# Editing a minibinder against a zinc-dependent phospholipase C

How does a small helical protein hold on to a surface that mixes oily and charged side chains? That is the problem posed by this site on a zinc-dependent phospholipase C from Alkaliphilus. The site is mostly helical, with nonpolar and aromatic residues to cover and charged ones to accommodate.

Target sequence: MLPFTHKIISEHLHRNVKETLGIELNKTSLIYGSIKPDISPSFFKVKHFKPQSFSIVINEILELSQNDLVSNKAFMKQFSQQIGEVTHFIADYFCVPHNDRKTYHKNFINHLTYEGQLHRLFKDFNQKIEVKSQQFNAENYTVEKIQNIINRLHYDYQSRGESLSNDMKSSIHSVSAVALFIVYNAAKNKSFQRAA

Starting binder, 81 residues: MSDFLKEFEDEAKEIAKLVKKASDEDPKDQVKDYAEVYFEGPDDPEKKLIAKLLAKAFAKAYDLFFDFFADLFDALDDDED

Predicted starting complex, target first:
């Protein structure tokens, strides 16, 4: 997906986390993290395709979920940025050109055209995409549990067939589910103190 | 290609402003990062195109038309064939 699309997805996830858990991520840091994999040399080794990056991304999700959520501005800035970085790759897994490499690998113009059309669909989408509590309140966070959650979301996505709308709705939903999983478990670790 | 770049110029400016606000890095170092993605990054035409677009938008947002960046901007313009 284009960086401009990742920005919109991050705005949706920010709202979903705030409305579901009452926790406000640093929005600017979240969006910056979500575009950084496309614009930073530090990500040269991490491919934006599920078969290549999934293990790295799963380990990062686990590490983030094991934080003690601290009501500290410096922590929230870094935590929000790292969530953005992880959810960038998750969103890319729910995009036709990133799943159909045979069609799009040598068709750069078709790839860009598809992602431009997808972005325009995101710009017109104002609805909230709800995430059921079962998809983020897991009690045993192992690598296997996190893999199973994302693999089930991806299987359901592939089962609905290819469309721009399916890409848009599935990416917002899956990114939000991952972010809610991370934040829910970080808050549950009992170090988080409510300011109000 | 350049039609694509024109279509997203305004959104690239918004991204550049957001990066300026979010990053603690020196602006010169950020432009070097975009250049490194463009010239030395993976052979991914989409990422290179976006890095080029953002490097130009970011330089305009910071008013970074110093001689230090002149070679970078010349190289980026030469690749618009």
């Amino acid at each position: 997906m284009l960086p401009f699309t990742h920005k919109i997805i991050s705005e949706h996830l920010h709202r979903n986390v705030k409305e579901t858990l009452g926790i406000e991520l640093n929005k600017t840091s979240l969006i910056y993290g979500s575009i950084k994999p496309d614009i930073s040399p530090s990500f040269f080794k991490v491919k934006h395709f599920k078969p290549q990056s999934f293990s790295i991304v799963i380990n990062e999700i686990l590490e983030l979920s094991q934080n003690d959520l601290v009501s500290n501005k410096a922590f929230m800035k870094q935590f929000s940025q790292q969530i953005g970085e992880v959810t960038h790759f998750i969103a890319d897994y729910f995009c036709v050109p990133h799943n159909d490499r045979k069609t799009y690998h040598k068709n750069f113009i078709n790839h860009l055209t598809y992602e431009g059309q997808l972005h325009r669909l995101f710009k017109d989408f104002n609805q909230k995409i709800e995430v059921k509590s079962q998809q983020f309140n897991a009690e045993n966070y192992t690598v296997e549990k996190i893999q199973n959650i994302i693999n089930r979301l991806h299987y359901d996505y592939q089962s609905r067939g290819e469309s721009l709308s399916n890409d848009m709705k599935s990416s917002i939903h899956s990114v939000s589910a991952v972010a809610l999983f991370i934040v829910y478990n970080a808050a549950k670790n009992k170090s988080f103190q409510r300011a109000a | 290609m350049s039609d694509f770049l024109k279509e997203f110029e305004d959104e690239a400016k918004e991204i550049a402003k957001l990066v300026k606000k979010a990053s603690d890095e020196d602006p010169k170092d950020q432009v070097k990062d975009y250049a490194e993605v463009y010239f030395e990054g993976p052979d991914d035409p989409e990422k290179k195109l976006i890095a080029k677009l953002l490097a130009k938008a970011f330089a305009k947002a910071y008013d970074l038309f110093f001689d230090f960046f002149a070679d970078l901007f010349d190289a980026l313009d030469d690749d618009e064939d």

All structures and outcomes here are computed predictions, not measurements. Each mutant is made from the best design so far and compared with it. Edits come in pairs, so explanations are inferences, and neither edit can take sole credit or blame.

## A12M+E40I

Does A12M+E40I tend to improve or spoil predicted binding?

Result: It tends to spoil it, badly. Binder A12 in helix 1 only grazes target F4, as binder E40 in helix 2 does target F44. Both replacements add nonpolar surface, but the mutant cannot be placed reliably on the target, leaving the cause unclear. The starting design stays.

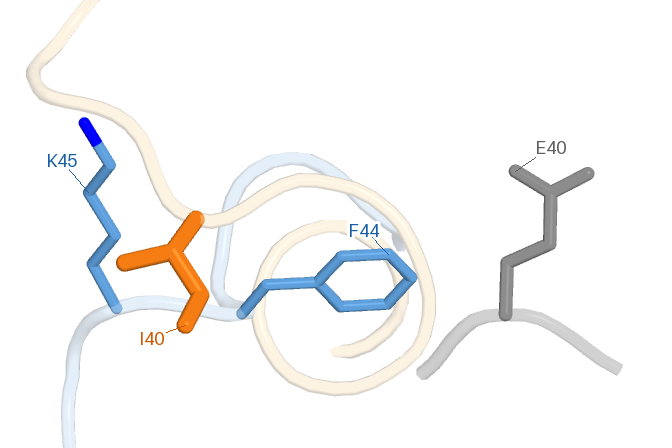
E40I, laid onto the earlier pose near target F44 and K45, with the old side chain gray, the new one orange and target residues blue. These views use one predicted model apiece and draw its polar contacts as dashes; the text goes by what most predictions agree on, which may be fewer bonds.

## A12M+K47H

Is A12M+K47H expected to hurt or help binding?

Result: It hurts greatly and is dropped. Binder K47 in helix 3 lies against target H48 and hydrogen-bonds to it, which a shorter histidine might not manage. Again no trustworthy pose emerges. A12M is common to both mutants, raising an unproven suspicion that methionine is too large there.

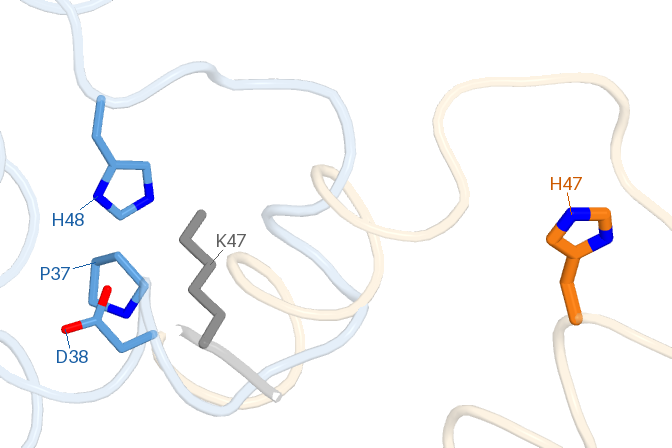
K47H, laid onto the earlier pose near target P37, D38 and H48.

## E7K+Y34K

Does E7K+Y34K make the modelled binder bind better?

Result: No, it is predicted to bind far worse and is dropped. Binder E7 in helix 1 forms a salt bridge with target R120, and binder Y34 in helix 2 rests on target I39. The lysines would put like charge beside the arginine and a charge beside the isoleucine, though there is no dependable pose to check.

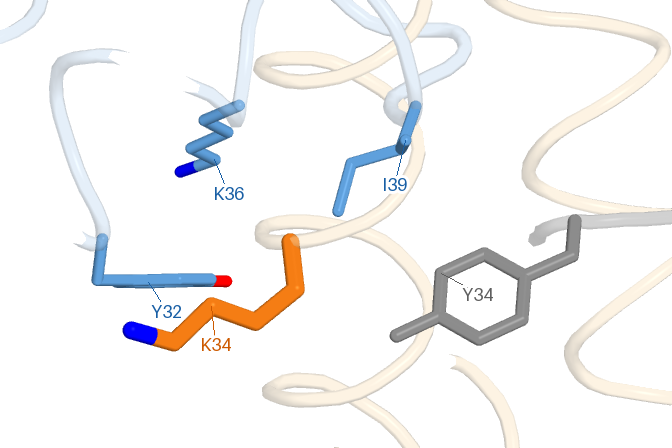
Y34K, laid onto the earlier pose near target Y32, K36 and I39.

## F8H+L18V

What is the computed impact of F8H+L18V on binding strength?

Result: It decreases sharply, and the edits are discarded. In helix 1, binder F8 covers target L2, F4 and H119, while binder L18 meets target I31 and Y32. Histidine is more polar and valine shorter, so both plausibly thin the nonpolar cover. The mutant's placement is too uncertain to confirm this.

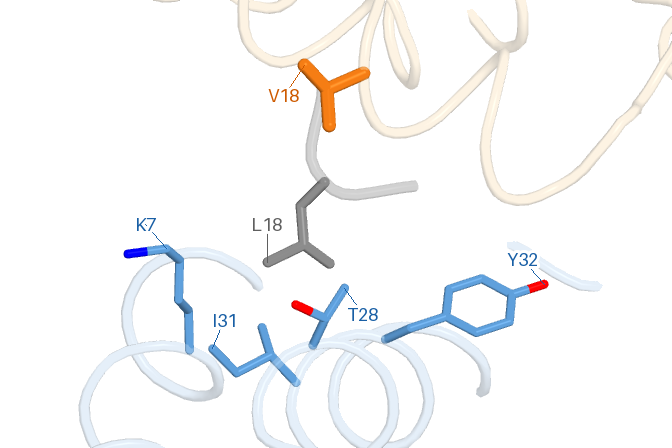
L18V, laid onto the earlier pose near target K7, T28, I31 and Y32.

## V19I+E40N

What does V19I+E40N do to predicted affinity?

Result: It raises it, making this the best design so far. Binder position 19 in helix 1 still sits against target Y32, and position 40 still only brushes target F44. Isoleucine's extra carbon may fit the ring better, or removing a charge may help, but the unchanged contacts do not settle it. Both edits carry forward.

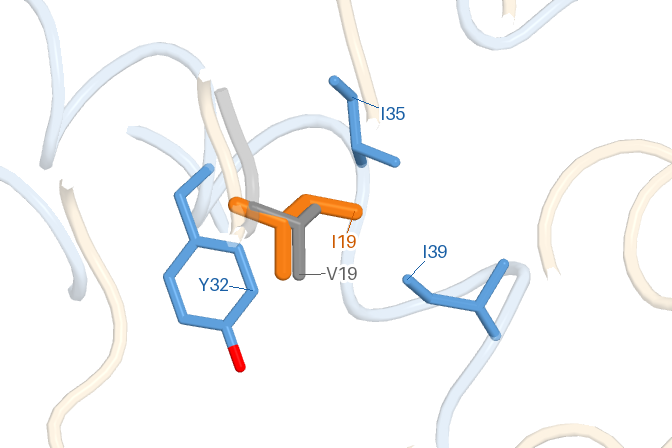
V19I beside target Y32, I35 and I39.

## Y34W+G41L

Is Y34W+G41L estimated to strengthen, weaken or preserve binding?

Result: It weakens it greatly, by this estimate, and is dropped. Binder W34 keeps the contact with target I39, but loop residue L41 loses glycine's faint touch on target F44. Binder M1 gains target I109, while binder S23 leaves target Y32 and binder E36 leaves target P41 and F44. A larger ring or a stiffer loop may shift the helices.

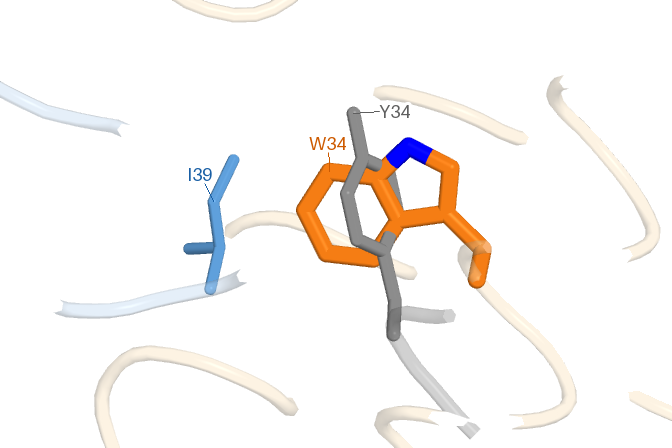
Y34W beside target I39.

## D33Y+E36I

Does D33Y+E36I tend to improve or spoil modelled binding?

Result: It tends to spoil it severely and is not kept. In helix 2, binder D33 touches only target P41, whereas tyrosine spans target I39, S40 and P41. However, binder I36 gives up glutamate's hold on target P41 and F44. Binder L18 and A22 also leave target T28, and binder V37 leaves target S40. The local gain apparently comes with a poorer overall fit.

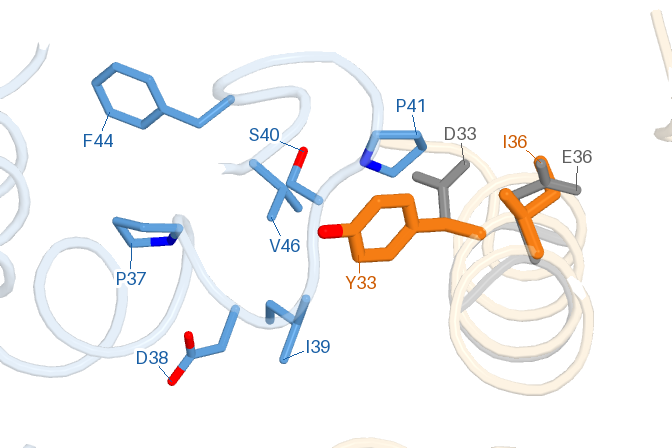
D33Y+E36I, with the old binder laid onto the new pose, near target P37, D38, I39, S40, P41, F44 and V46.

## E36R+L49M

In the prediction, does E36R+L49M hurt or help binding?

Result: It hurts, and the edits are dropped. Binder R36 reverses a charge and keeps target P41 but loses target F44. In helix 3, binder M49 settles against target F108 and L112, which leucine hardly reaches. Flexible methionine suits that nonpolar patch, yet the added contact seems not to offset the pair's costs.

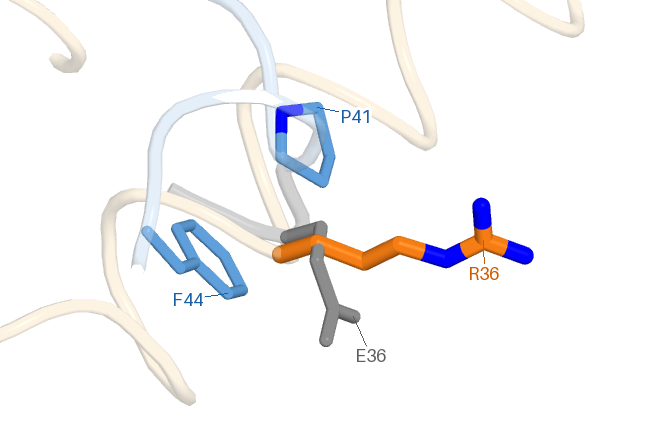
E36R beside target P41 and F44.

## I15D+P42W

Is I15D+P42W predicted to make the binder bind better?

Result: No, far worse, so it is discarded. Binder I15 in helix 1 nestles against target P3, F4 and I35, and binder P42 in a loop touches target F44. No credible pose is found. Burying aspartate among nonpolar groups is probably costly, and replacing proline with tryptophan could reshape the loop.

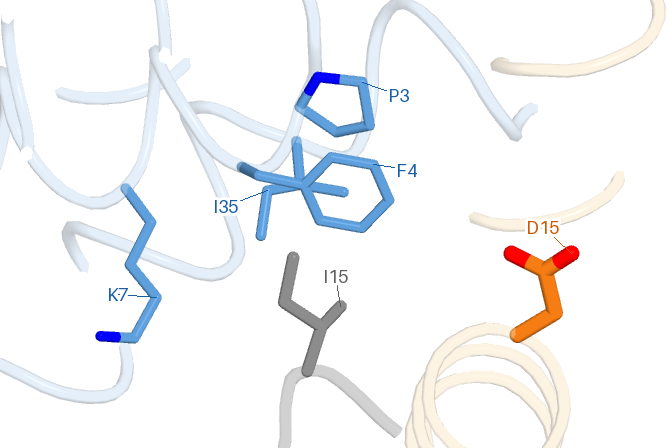
I15D, laid onto the earlier pose near target P3, F4, K7 and I35.

## D33R+L54M

What impact is D33R+L54M expected to have on binding strength?

Result: It decreases steeply, and neither edit stays. Binder R33 still touches target P41, but M54 in helix 3 loses leucine's light contact with target I35 and I39. Binder E36 also parts from target P41 and F44, and binder V37 from target I39. This suggests that helix 2 sits less snugly.

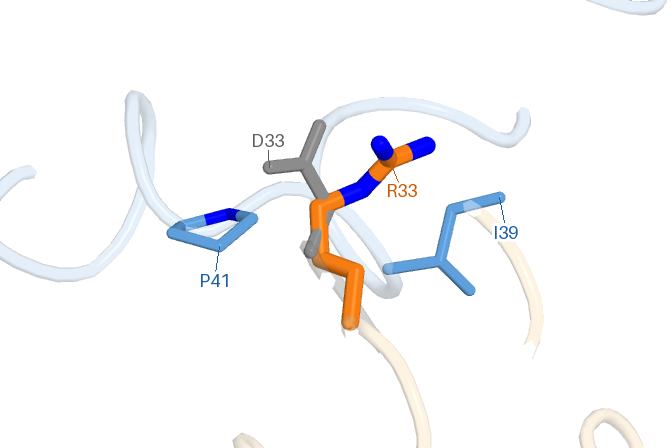
D33R beside target I39 and P41.

## Y34H+D81N

What does Y34H+D81N do to computed affinity?

Result: It raises it, and this becomes the best design so far. Binder H34 holds target I39 with a smaller ring, while terminal position 81 makes no lasting contact before or after. Binder I19, K47 and L49 gain target I39, F44 and L112, respectively. Binder L18 and A22 lose target T28, and binder D33 loses target P41. A compact ring may let the binder settle better, which would fit the tryptophan and lysine results.

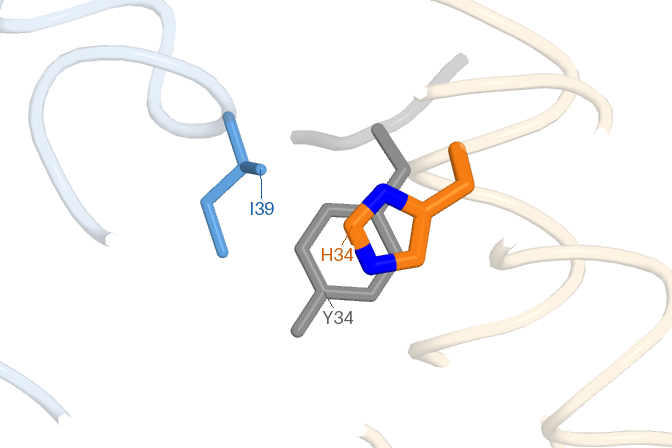
Y34H beside target I39.

## E46M+L53N

Is E46M+L53N estimated to strengthen, weaken or preserve binding?

Result: It weakens it greatly, by this estimate, and is dropped. In helix 3, binder E46 touches target F108 near the like-charged target E115. Methionine removes that repulsion and meets target L2 and F4 instead, but polar binder N53 loses leucine's contact with target F4. Helix 1 contacts shuffle too: binder L18 trades target Y32 for T28, and binder D24 gains a salt bridge with target K77. Lost nonpolar packing may outweigh the better charge pairing.

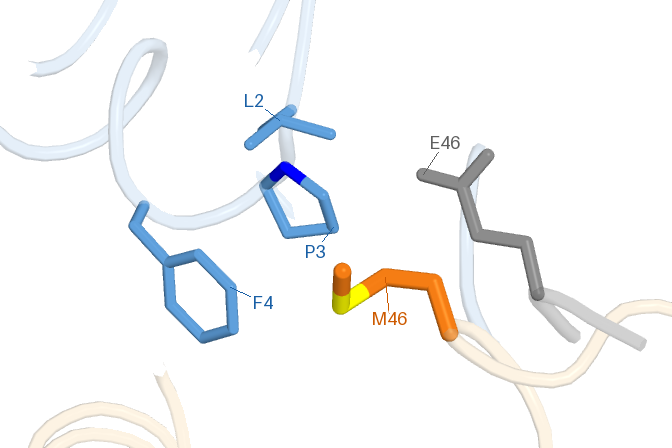
E46M, with the old binder laid onto the new pose, near target L2, P3 and F4.

## F8M+I15Y

Does F8M+I15Y tend to improve or spoil computed binding?

Result: It tends to spoil it by a wide margin and is discarded. Binder M8 keeps target L2 and F4 but misses H119. Binder Y15 keeps target F4 and I35, exchanging K7 for I39. Although binder E7 gains a salt bridge with target K123, binder L18, I19 and K21 lose target Y32, I39 and T28, respectively. The bulky tyrosine may displace this end of helix 1.

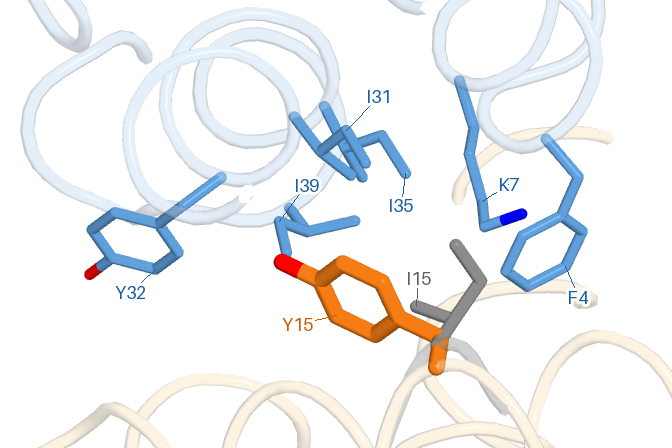
I15Y among target F4, K7, I31, Y32, I35 and I39.

## I15L+S23T

Is I15L+S23T predicted to hurt or help binding?

Result: It helps, and both edits enter the best design so far. Binder L15 retains target F4 and I35 but not K7, T23 in helix 1 stays on target Y32, and binder I19 loses target I39. With nothing gained, the contacts do not explain the improvement. Unlike aspartate or tyrosine, leucine preserves isoleucine's size and oily character, and it generally suits helices better.

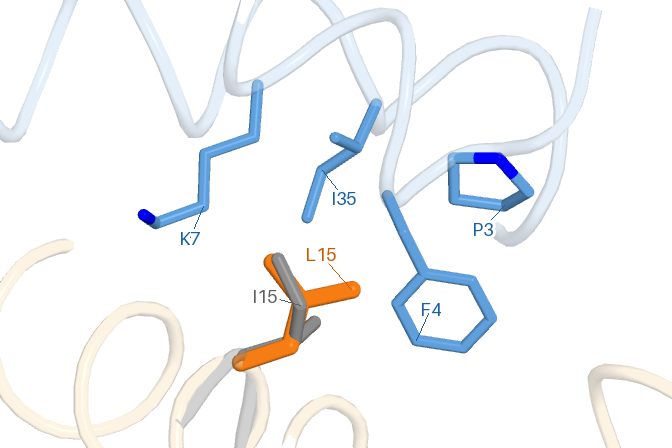
I15L among target P3, F4, K7 and I35.

## E11D+V31A

Does E11D+V31A make the binder bind better in the model?

Result: No, it is predicted to bind worse and is dropped. Binder E11 in helix 1 touches target F4, hydrogen-bonds to target H119 and forms a salt bridge with target K123. Shorter aspartate keeps F4 and K123 but loses H119, so reach probably matters. Binder position 31 in helix 2 has no lasting target contact either way. Binder L15, I19 and I50 gain target K7, I39 and F4, respectively, without rescuing the mutant.

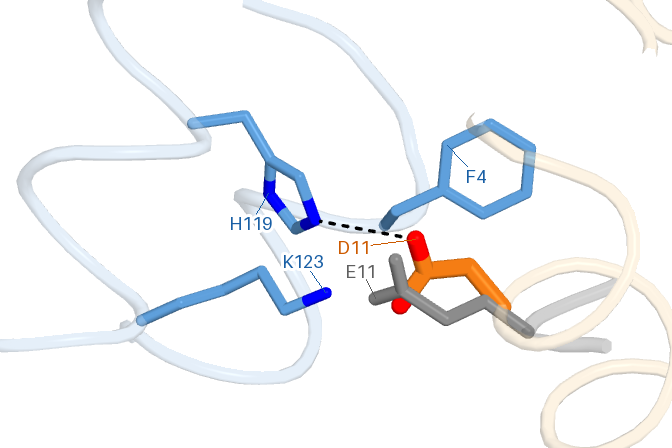
E11D beside target F4, H119 and K123.

## What this target wants

The best design overall carries I15L+V19I+S23T+Y34H+E40N+D81N. It has a confidently modelled interface and is predicted to bind far better than the start.

Final sequence: MSDFLKEFEDEAKELAKLIKKATDEDPKDQVKDHAEVYFNGPDDPEKKLIAKLLAKAFAKAYDLFFDFFADLFDALDDDEN

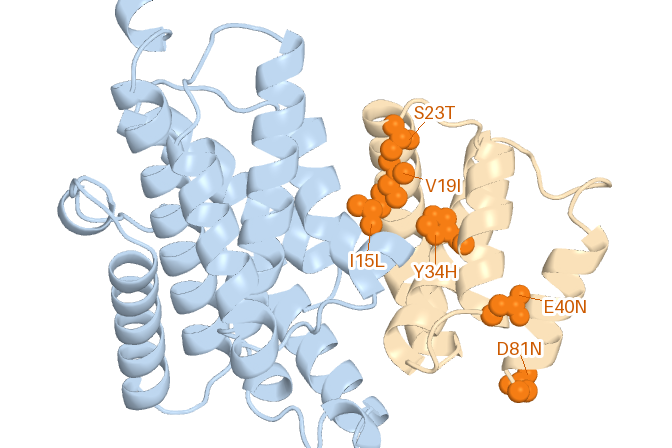
The final complex, with the target pale blue, the binder pale orange and side chains that differ from the start as orange spheres.

The predictions favor a nonpolar stripe along binder helix 1: aromatic F8 against target L2, F4 and H119, small A12 beside target F4, and medium-sized aliphatic L15, L18 and I19 over target F4, I31, Y32 and I35. Alongside it, they favor glutamates at binder positions 7 and 11, facing target R120, H119 and K123.

Elsewhere, the favored design sets a compact ring, binder H34, on target I39, and binder V37, P42 and K47 on target F44. Binder L49, L53 and L54 cover target L112, F4 and I39, respectively.

Since every edit had a partner, the cautions are provisional. The predictions argue against charge or bulk at binder positions 15 and 34, methionine at 12, polar replacements at 8 and 53, shortening 11 or 18, and charge reversal at 7, 33 or 36. Overall, they favor modest changes that preserve the fit over larger side chains that add a local contact.